# Designing an antibody Fv against MazF

The target is the mRNA interferase MazF from Alicyclobacillus: MKMKHKIVLLPFPFDDLQSHKVRPALCLTEPISAHDHVVVAFISSQVPLHPLPTDIVLHAATDTFTLTGLKVSSVIRLHRMVSITTKIIRYELGHISDETRDLVASKLIQLFDIQHHLQ

The starting binder is an antibody Fv: VH: QVQLVQSGAEVRKPGASVTVSCKTSGYTFTNYWMVWVRQAPGQGLEWMGVILVAIGLKYFAQKFKGRVTLTRDTSTSTVFMELSSLRSDDTAIYYCAREPPRRLGGRKFYVGMFWGQGTLVTVSS VL: DIVMTQSPLSLPVTPGEAASISCRSSQSLSSSNAVTFLDWYLQKPGQSPQLLIYLVSKRHTGVPHRFSGSGSGTEFTLKISRVEAEDVGVYYCMQSYDGYTFGQGTKVEIK

In silico complex, binder last:
């Protein structure tokens, strides 16, 4: 029922619909509509040397990292998002901290240029 | 009370096709993946493919791509597996198995696949 | 497809002895190493497979504590601390990280 801010594992179909490999993703919304769709953003364990402005790095040394259920430092790739049925989700891994929730909100505003339109 | 009831034994000649049905009850059909596995006489378990019942999303083992078709009928809560271009080495017991419940909402238990009773398909000339 | 390789393929045991079954995967079975999708099933004669261990080391409900699983990366082990007559059958490791693939099976039997 509650999905927003959770880190889940699913066969992520964003770039390769033939792939059934299970990958982590961040739920950006609660389930929407009668079909229980949720918007998710891809999470990668390959943290780039130069993260994009809308990337969010989850550092393994951070006190709240254990909430995520991840084992290594990772990056939330907010620009890599997809709407999926919750029925594709294989496992609930963990969740993000309140501080990260605030950062996600800020980065989503940046990603969609919302602040520009509010002026 | 979960039940997966498969169709009866089949005999086919090489080159033919066979369809095995898996009728389900005791759970919400559209909430699960259905996995298909076979076991040749005296051999181990071999995955064939899987279907996400809700939307018909399918994945297949490489060995069976092009020969296996998975479909479902939500009105009868039934999944179908068709294997085409049969060979004698396709003689096996074919199982449907429901993939474990998703761990949403904080539930910690992972329950293994729930298996049907199996369907013997014999391919002989 | 991920290949699962079990050893031994045949394991005759005396009741009360320990048994150990190994399973190797052709690639890592975890997404970002948080969860490892490796399960162990037992298929008793004439029956469908039954879950013993899920996620490497977690016992399914009702499974006796004499069964334990361990491992990481690509190497996994199922141990039976004291084999009982009811433990005979074929043991399979299974990965569900990328599709579903089984090991060849290990037949455990009383000698």
């Amino acid at each position: 029922m509650k999905m927003k801010h959770k880190i889940v594992l699913l066969p992520f179909p964003f770039d390769d619909l033939q792939s059934h490999k299970v990958r982590p993703a961040l739920c950006l919304t609660e389930p929407i509509s009668a079909h229980d769709h949720v918007v998710v953003a891809f999470i990668s364990s390959q943290v780039p040397l130069h993260p994009l402005p809308t990337d969010i790095v989850l550092h393994a040394a951070t006190d709240t990292f254990t909430l995520t259920g991840l084992k290594v430092s990772s990056v939330i790739r907010l620009h890599r998002m997809v709407s999926i049925t919750t029925k594709i989700i294989r496992y609930e891994l963990g969740h993000i901290s309140d501080e990260t929730r605030d950062l996600v909100a800020s980065k989503l505003i940046q990603l969609f240029d919302i602040q520009h339109h509010l002026q | 009370q979960v039940q997966l009831v498969q169709s009866g034994a089949e005999v086919r000649k090489p080159g033919a096709s066979v369809t095995v049905s898996c009728k389900t009850s005791g759970y919400t059909f559209t909430n699960y993946w259905m996995v298909w596995v076979r076991q040749a006489p005296g051999q181990g378990l071999e995955w064939m493919g899987v279907i996400l019942v809700a939307i018909g999303l399918k994945y297949f083992a490489q060995k069976f791509k092009g020969r296996v078709t998975l479909t479902r009928d939500t009105s009868t809560s039934t999944v179908f597996m068709e294997l085409s271009s049969l060979r004698s080495d396709d003689t096996a017991i074919y199982y449907c198995a429901r993939e474990p419940p998703r761990r949403l909402g904080g539930r910690k238990f992972y329950v293994g696949m729930f298996w049907g009773q199996g369907t013997l398909v014999t391919v002989s000339s | 497809d991920i290949v699962m390789t079990q050893s031994p393929l045949s394991l005759p045991v005396t009741p009360g002895e320990a048994a150990s079954i190994s399973c190797r995967s052709s690639q890592s079975l975890s997404s970002s190493n948080a969860v490892t999708f490796l399960d162990w099933y037992l298929q008793k004669p004439g029956q469908s497979p039954q879950l013993l261990i899920y996620l490497v080391s977690k016992r399914h409900t009702g499974v006796p504590h004499r069964f334990s699983g361990s491992g990481s990366g690509t190497e996994f082990t199922l141990k039976i601390s004291r084999v009982e007559a009811e433990d005979v059958g074929v043991y399979y490791c299974m990965q569900s990280y990328d599709g579903y693939t089984f090991g060849q099976g290990t037949k455990v039997e009383i000698k």

HC and LC mark residues of the binder's heavy and light chains, numbered sequentially along each chain. Residues with neither label belong to the target.

The site combines strand residues such as Leu9 and Arg90 to Leu93, a short helix at Thr86 to Ile88, and loops around Met3, His20 and Lys71. At the start, the HC covers the helix, while the LC lies against Leu9, Tyr91 and His20 to Val22.

Nothing here is measured: every structure and every effect on binding is a model's prediction. Each trial is compared with the baseline, the best design so far.

## Trial 1: tyrosine in place of LC Phe37

What does an added hydroxyl do in CDR-L1?

Result: The variant scores far below the baseline. LC Phe37 rests against Leu9 and Val22, but with tyrosine no reliable pose emerges. This greasy patch may have neither room nor a partner for a hydroxyl.

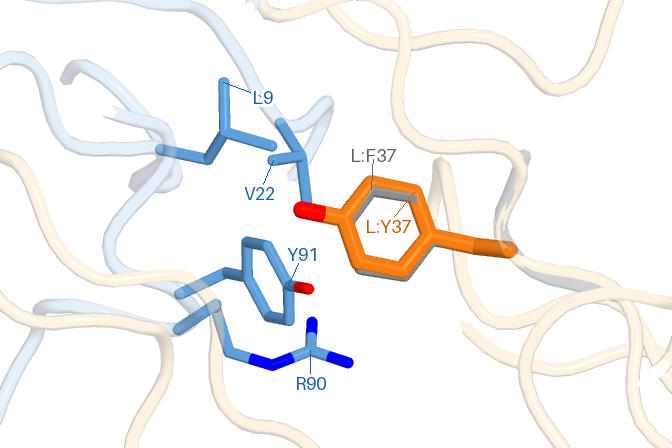
Tyrosine in place of LC Phe37, overlaid on the earlier pose near Leu9, Val22, Arg90 and Tyr91, with the old side chain gray, the new one orange and target residues blue. Each close-up shows one of several predicted models, with close polar atoms joined by dashes; the text goes by what most predictions agree on, which may be fewer bonds.

## Trial 2: arginines in place of LC Ser32 and LC Ala34

How do two long, positive side chains fare in the same loop?

Result: Predicted affinity rises, and both swaps enter the baseline. The old residues only graze the target. LC Arg32 lies against Pro24 and Ser45, hydrogen-bonds to the Ile43 backbone and pairs backbones with Lys71. LC Arg34 pairs backbones with Gly69 and hydrogen-bonds to the Leu70 backbone.

Arginine's reach and hydrogen-bond donors suit exposed backbone carbonyls, which probably outweighs placing LC Arg32 near the positive Arg23. Neither swap can claim the gain alone.

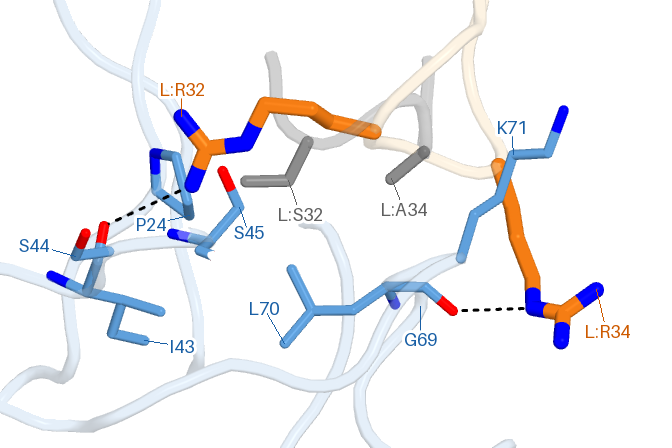
Arginines in place of LC Ser32 and LC Ala34, with Pro24, Ile43, Ser45 and Gly69 to Lys71.

## Trial 3: isoleucine in place of HC Leu52, threonine in place of LC Ser30

What follows when two side chains branch next to the backbone?

Result: The pair is computed to be strongly unfavorable. In the baseline, HC Leu52 covers Lys87 and Ile88, and the LC Ser30 backbone bonds to Lys71. The variant has no dependable pose, so the cause is unresolved.

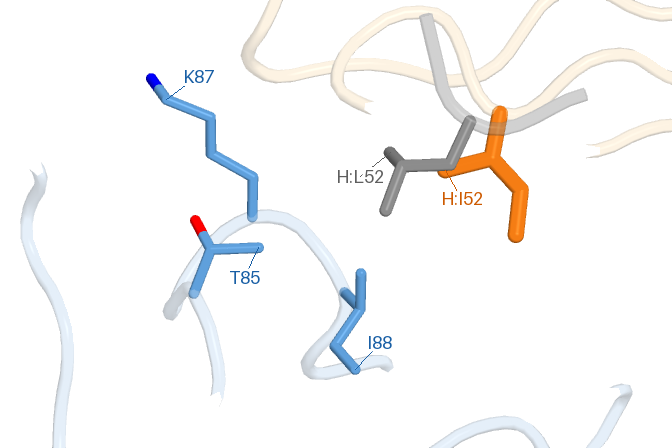
Isoleucine in place of HC Leu52, with Thr85, Lys87 and Ile88.

## Trial 4: threonine in place of LC Arg34

How does a short polar residue compare here?

Result: Predicted affinity falls sharply. LC Thr34 sits against Leu9 and Pro24, giving up the bonds to Gly69 and Leu70. LC Asn33 gains contacts, but LC Ser30 loses its bond to Lys71. The arginine seems to position the whole loop.

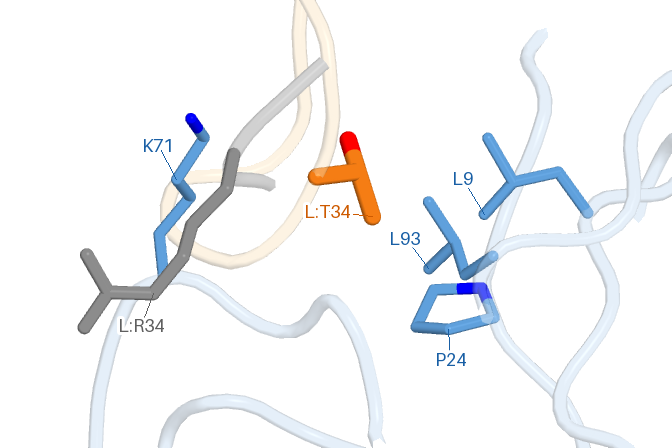
Threonine in place of LC Arg34, with the old binder overlaid on the new pose near Leu9, Pro24, Lys71 and Leu93.

## Trial 5: leucines in place of HC Gly105 and LC Ser96

What does hydrophobic bulk do in CDR-H3 and CDR-L3?

Result: This design scores far below the baseline. The HC Gly105 backbone bonds to Glu92, and LC Ser96 sits near Val22 and Arg90. With the leucines, the model finds no convincing pose; either could be crowding its surroundings.

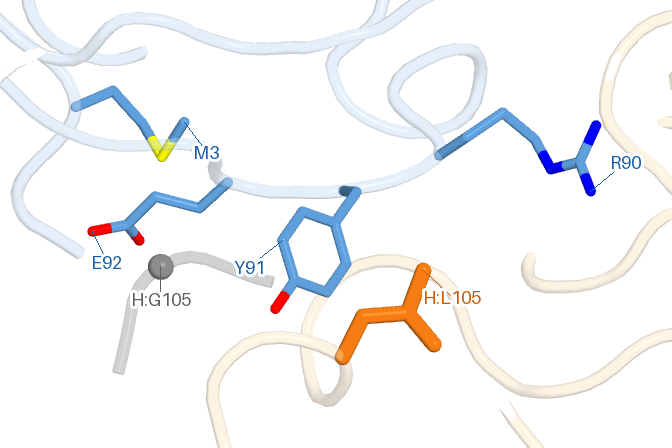
Leucine in place of HC Gly105, overlaid on the earlier pose near Met3 and Arg90 to Glu92.

## Trial 6: glycine in place of LC Arg34

What happens with no side chain at this position?

Result: The swap is computed to be highly unfavorable, and the pose becomes uncertain. Glycine can still make backbone bonds, so this outcome, like threonine's, suggests that the arginine side chain matters beside Gly69 and Leu70.

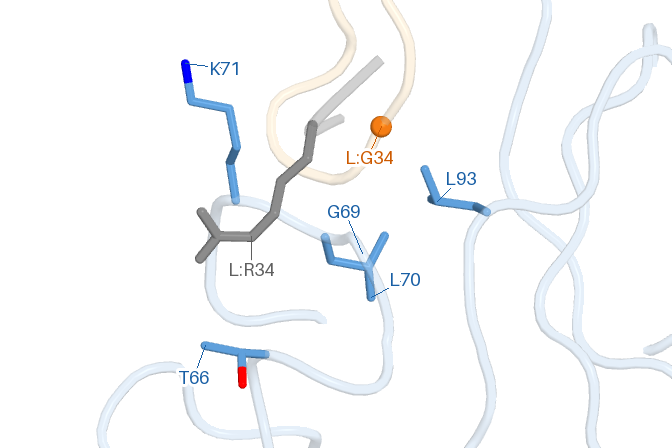
Glycine in place of LC Arg34, overlaid on the earlier pose near Thr66, Gly69 to Lys71 and Leu93.

## Trial 7: asparagine in place of HC Gly106, tryptophan in place of LC Phe37

How do an added amide and a larger ring fare?

Result: Predicted affinity drops steeply, and no trustworthy pose remains. HC Gly106 only brushes Glu92, whereas LC Phe37 nestles among Leu9, Val22, Arg90 and Tyr91. Tryptophan may overfill that space, though the asparagine could also be responsible.

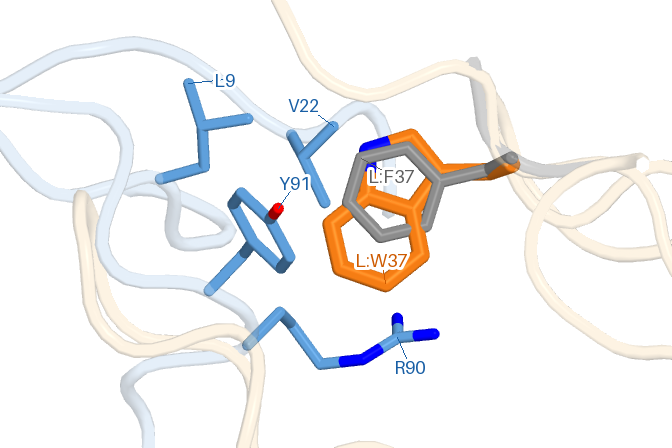
Tryptophan in place of LC Phe37, overlaid on the earlier pose near Leu9, Val22, Arg90 and Tyr91.

## Trial 8: tryptophan in place of HC Ile55, serine in place of HC Leu104

What if one hydrophobic residue grows while another turns small and polar?

Result: The variant lands far below the baseline in score. HC Ile55 skims Thr85, and HC Leu104 leans on Ile89. Added bulk or lost packing could be the cause, but the new pose is too uncertain to tell.

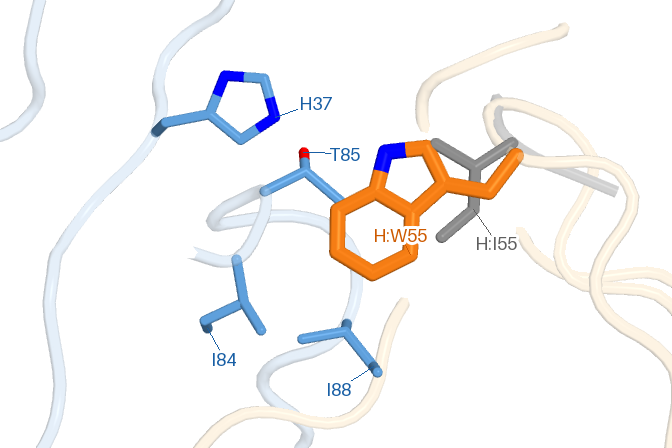
Tryptophan in place of HC Ile55, overlaid on the earlier pose near His37, Ile84, Thr85 and Ile88.

## Trial 9: threonine in place of LC Val35

What changes when a hydroxyl replaces a methyl in CDR-L1?

Result: Predicted affinity falls. LC Val35 packs against Tyr91 and Leu93, while threonine keeps no lasting contact and the binder sits differently. Since their shapes are similar, polarity is the likely problem.

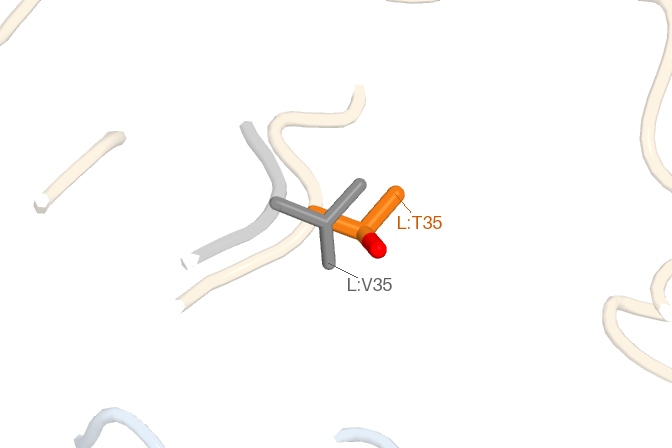
Threonine in place of LC Val35, with the old binder overlaid on the new pose and no target residue close enough to draw.

## Trial 10: aspartate in place of LC Arg32, leucine in place of LC Phe37

How does CDR-L1 respond to a reversed charge and the removal of a ring?

Result: Together they are computed to be very unfavorable. LC Asp32 removes the like-charge pairing with Arg23 and keeps the backbone bond to Lys71, but loses Pro24, Ile43 and Ser45. LC Leu37 merely grazes Val22. Both shorter side chains lose contacts, so either may be at fault.

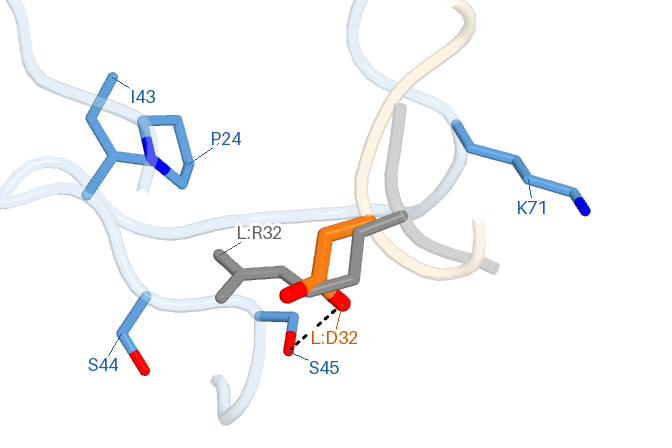
Aspartate in place of LC Arg32, with Pro24, Ile43 to Ser45 and Lys71.

## Trial 11: arginine in place of HC Pro101

What does trading a rigid residue for a flexible one do in CDR-H3?

Result: The variant scores above the baseline and replaces it. Neither residue touches the target consistently, so contacts do not explain the gain. Removing proline might let the loop settle differently.

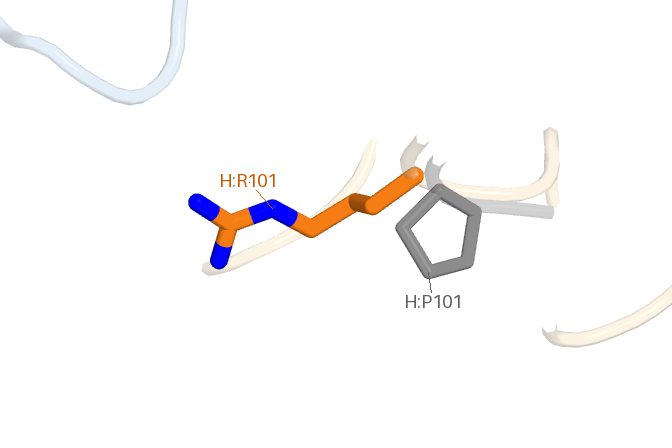
Arginine in place of HC Pro101, with no target residue close enough to draw.

## Trial 12: serine in place of HC Gly105, asparagine in place of LC Asp98

How do two modest polar swaps fare?

Result: Predicted affinity falls a long way. HC Ser105 keeps the bond to Glu92 and adds one to the Lys2 backbone; LC Asn98 stays against Lys21 and bonds to the His20 backbone. However, HC Ile55 and HC Leu57 lose Thr85 and Ile88. That lost packing, or removing a negative charge beside Lys21, may outweigh the new bonds.

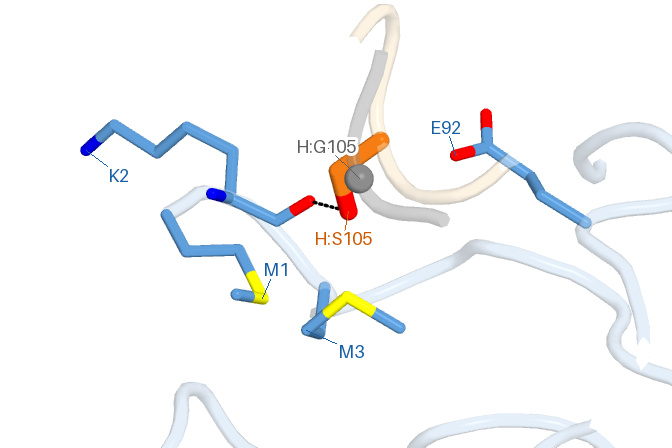
Serine in place of HC Gly105, with Met1 to Met3 and Glu92.

## Trial 13: glutamate in place of HC Gly106, isoleucine in place of LC Tyr100

What comes of an acid in CDR-H3 and an aliphatic residue in CDR-L3?

Result: The pair scores far below the baseline. HC Glu106 finds no steady partner where glycine brushed Glu92, and LC Ile100 scarcely reaches His20, which tyrosine packed against. CDR-H2 also loses some helix contacts. Charge repulsion and the missing ring are both plausible causes.

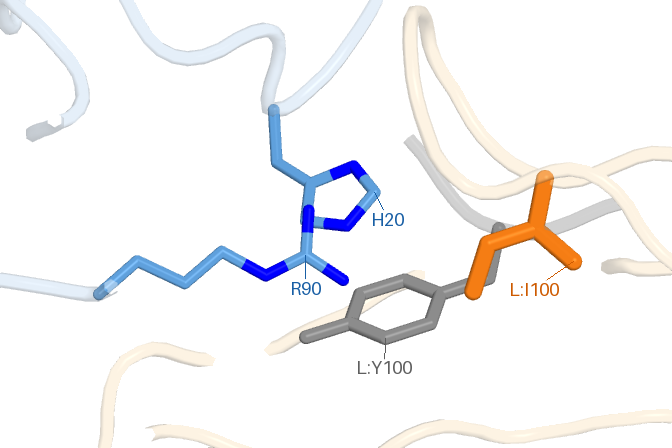
Isoleucine in place of LC Tyr100, with His20 and Arg90.

## Trial 14: tyrosine in place of HC Arg102, glutamine in place of LC Tyr97

What if CDR-H3 gains a ring while CDR-L3 loses one?

Result: The pair is computed to be favorable and joins the baseline. HC Arg102 sat near the like-charged Arg90; tyrosine packs against that residue, pairs backbones with it and retains Tyr91. LC Gln97 gives up packing on Lys21 and Val22 but keeps the backbone bond to Val22.

HC Arg101 now bonds to the Thr86 and Ile89 backbones, and HC Glu99 to His20. Relieved repulsion may help, though neither swap is tested alone.

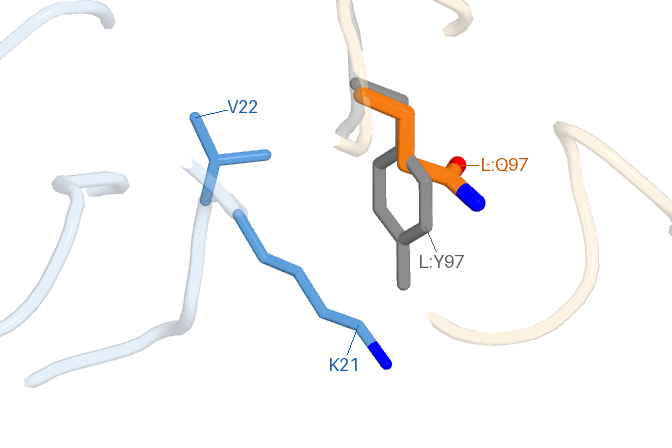
Glutamine in place of LC Tyr97, with Lys21 and Val22.

## Trial 15: glycine in place of HC Ala54, threonine in place of HC Leu104

What does trimming two HC side chains do?

Result: Predicted affinity declines. HC Gly54 loses alanine's contact with Lys87. HC Leu104 spans Met1, Met3, Ile89 and Glu92, whereas threonine keeps only Met3. The new bonds from HC Glu99 and HC Arg101 also vanish, suggesting a looser CDR-H3.

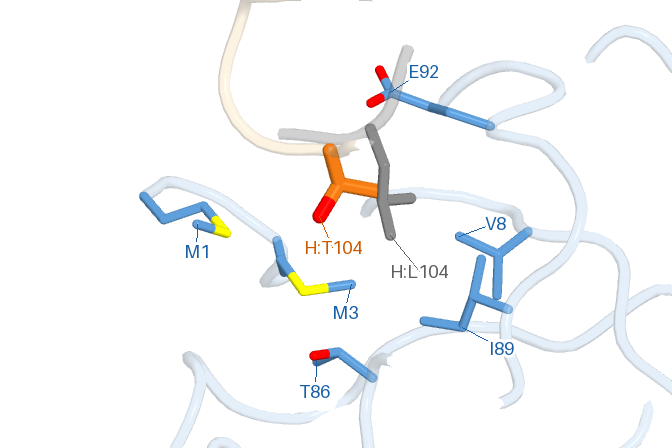
Threonine in place of HC Leu104, with Met1, Met3, Val8, Thr86, Ile89 and Glu92.

## Trial 16: glycine in place of LC Ser96

What happens without this CDR-L3 side chain?

Result: The variant scores about level with the baseline, which stays. The side-chain bond to Arg90 goes, but the backbone bond remains. LC Tyr100 switches its hydrogen bond from His20 to Arg90, perhaps compensating.

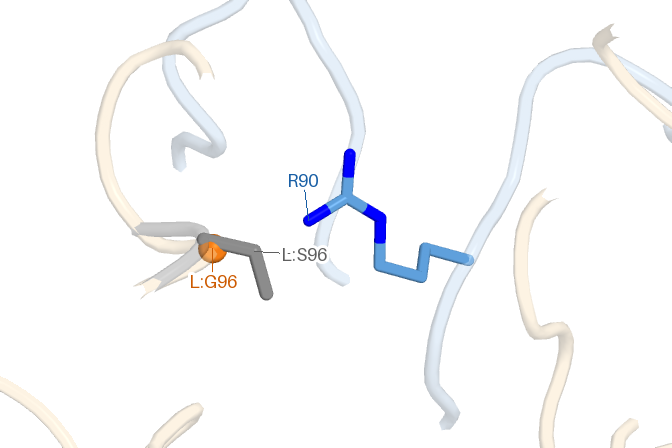
Glycine in place of LC Ser96, with Arg90.

## The final design

The best design comes from trial 14 and carries LC Arg32, LC Arg34, LC Gln97, HC Arg101 and HC Tyr102. It scores far above the start, with a confidently predicted interface.

Its sequence is: VH: QVQLVQSGAEVRKPGASVTVSCKTSGYTFTNYWMVWVRQAPGQGLEWMGVILVAIGLKYFAQKFKGRVTLTRDTSTSTVFMELSSLRSDDTAIYYCAREPRYRLGGRKFYVGMFWGQGTLVTVSS VL: DIVMTQSPLSLPVTPGEAASISCRSSQSLSSRNRVTFLDWYLQKPGQSPQLLIYLVSKRHTGVPHRFSGSGSGTEFTLKISRVEAEDVGVYYCMQSQDGYTFGQGTKVEIK

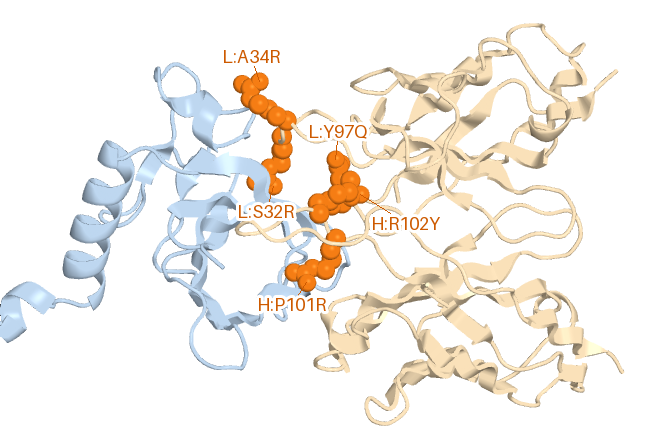
The whole final complex, with the target pale blue, the binder pale orange and side chains that differ from the start as orange spheres.

## What this target wants

The predictions favor nonpolar side chains on the strand surface: LC Phe37 against Leu9, Val22 and Tyr91, and LC Val35 against Tyr91 and Leu93. An added hydroxyl is disfavored at either position. HC Leu104 covers Met3 and Ile89, while HC Trp33 and CDR-H2 pack around the helix.

Exposed target backbone appears to suit long hydrogen-bond donors at LC Arg32, LC Arg34 and HC Arg101; avoid threonine or glycine in place of LC Arg34. Around Arg90, the favored design has a salt bridge from HC Glu99 and an uncharged ring at HC Tyr102. Along His20 to Val22, it uses CDR-L3 backbone bonds and the LC Tyr100 ring, while the LC Ser96 side chain looks dispensable.

The predictions also lean toward keeping HC Gly105 and HC Gly106 beside Glu92, although every replacement there comes with a second swap.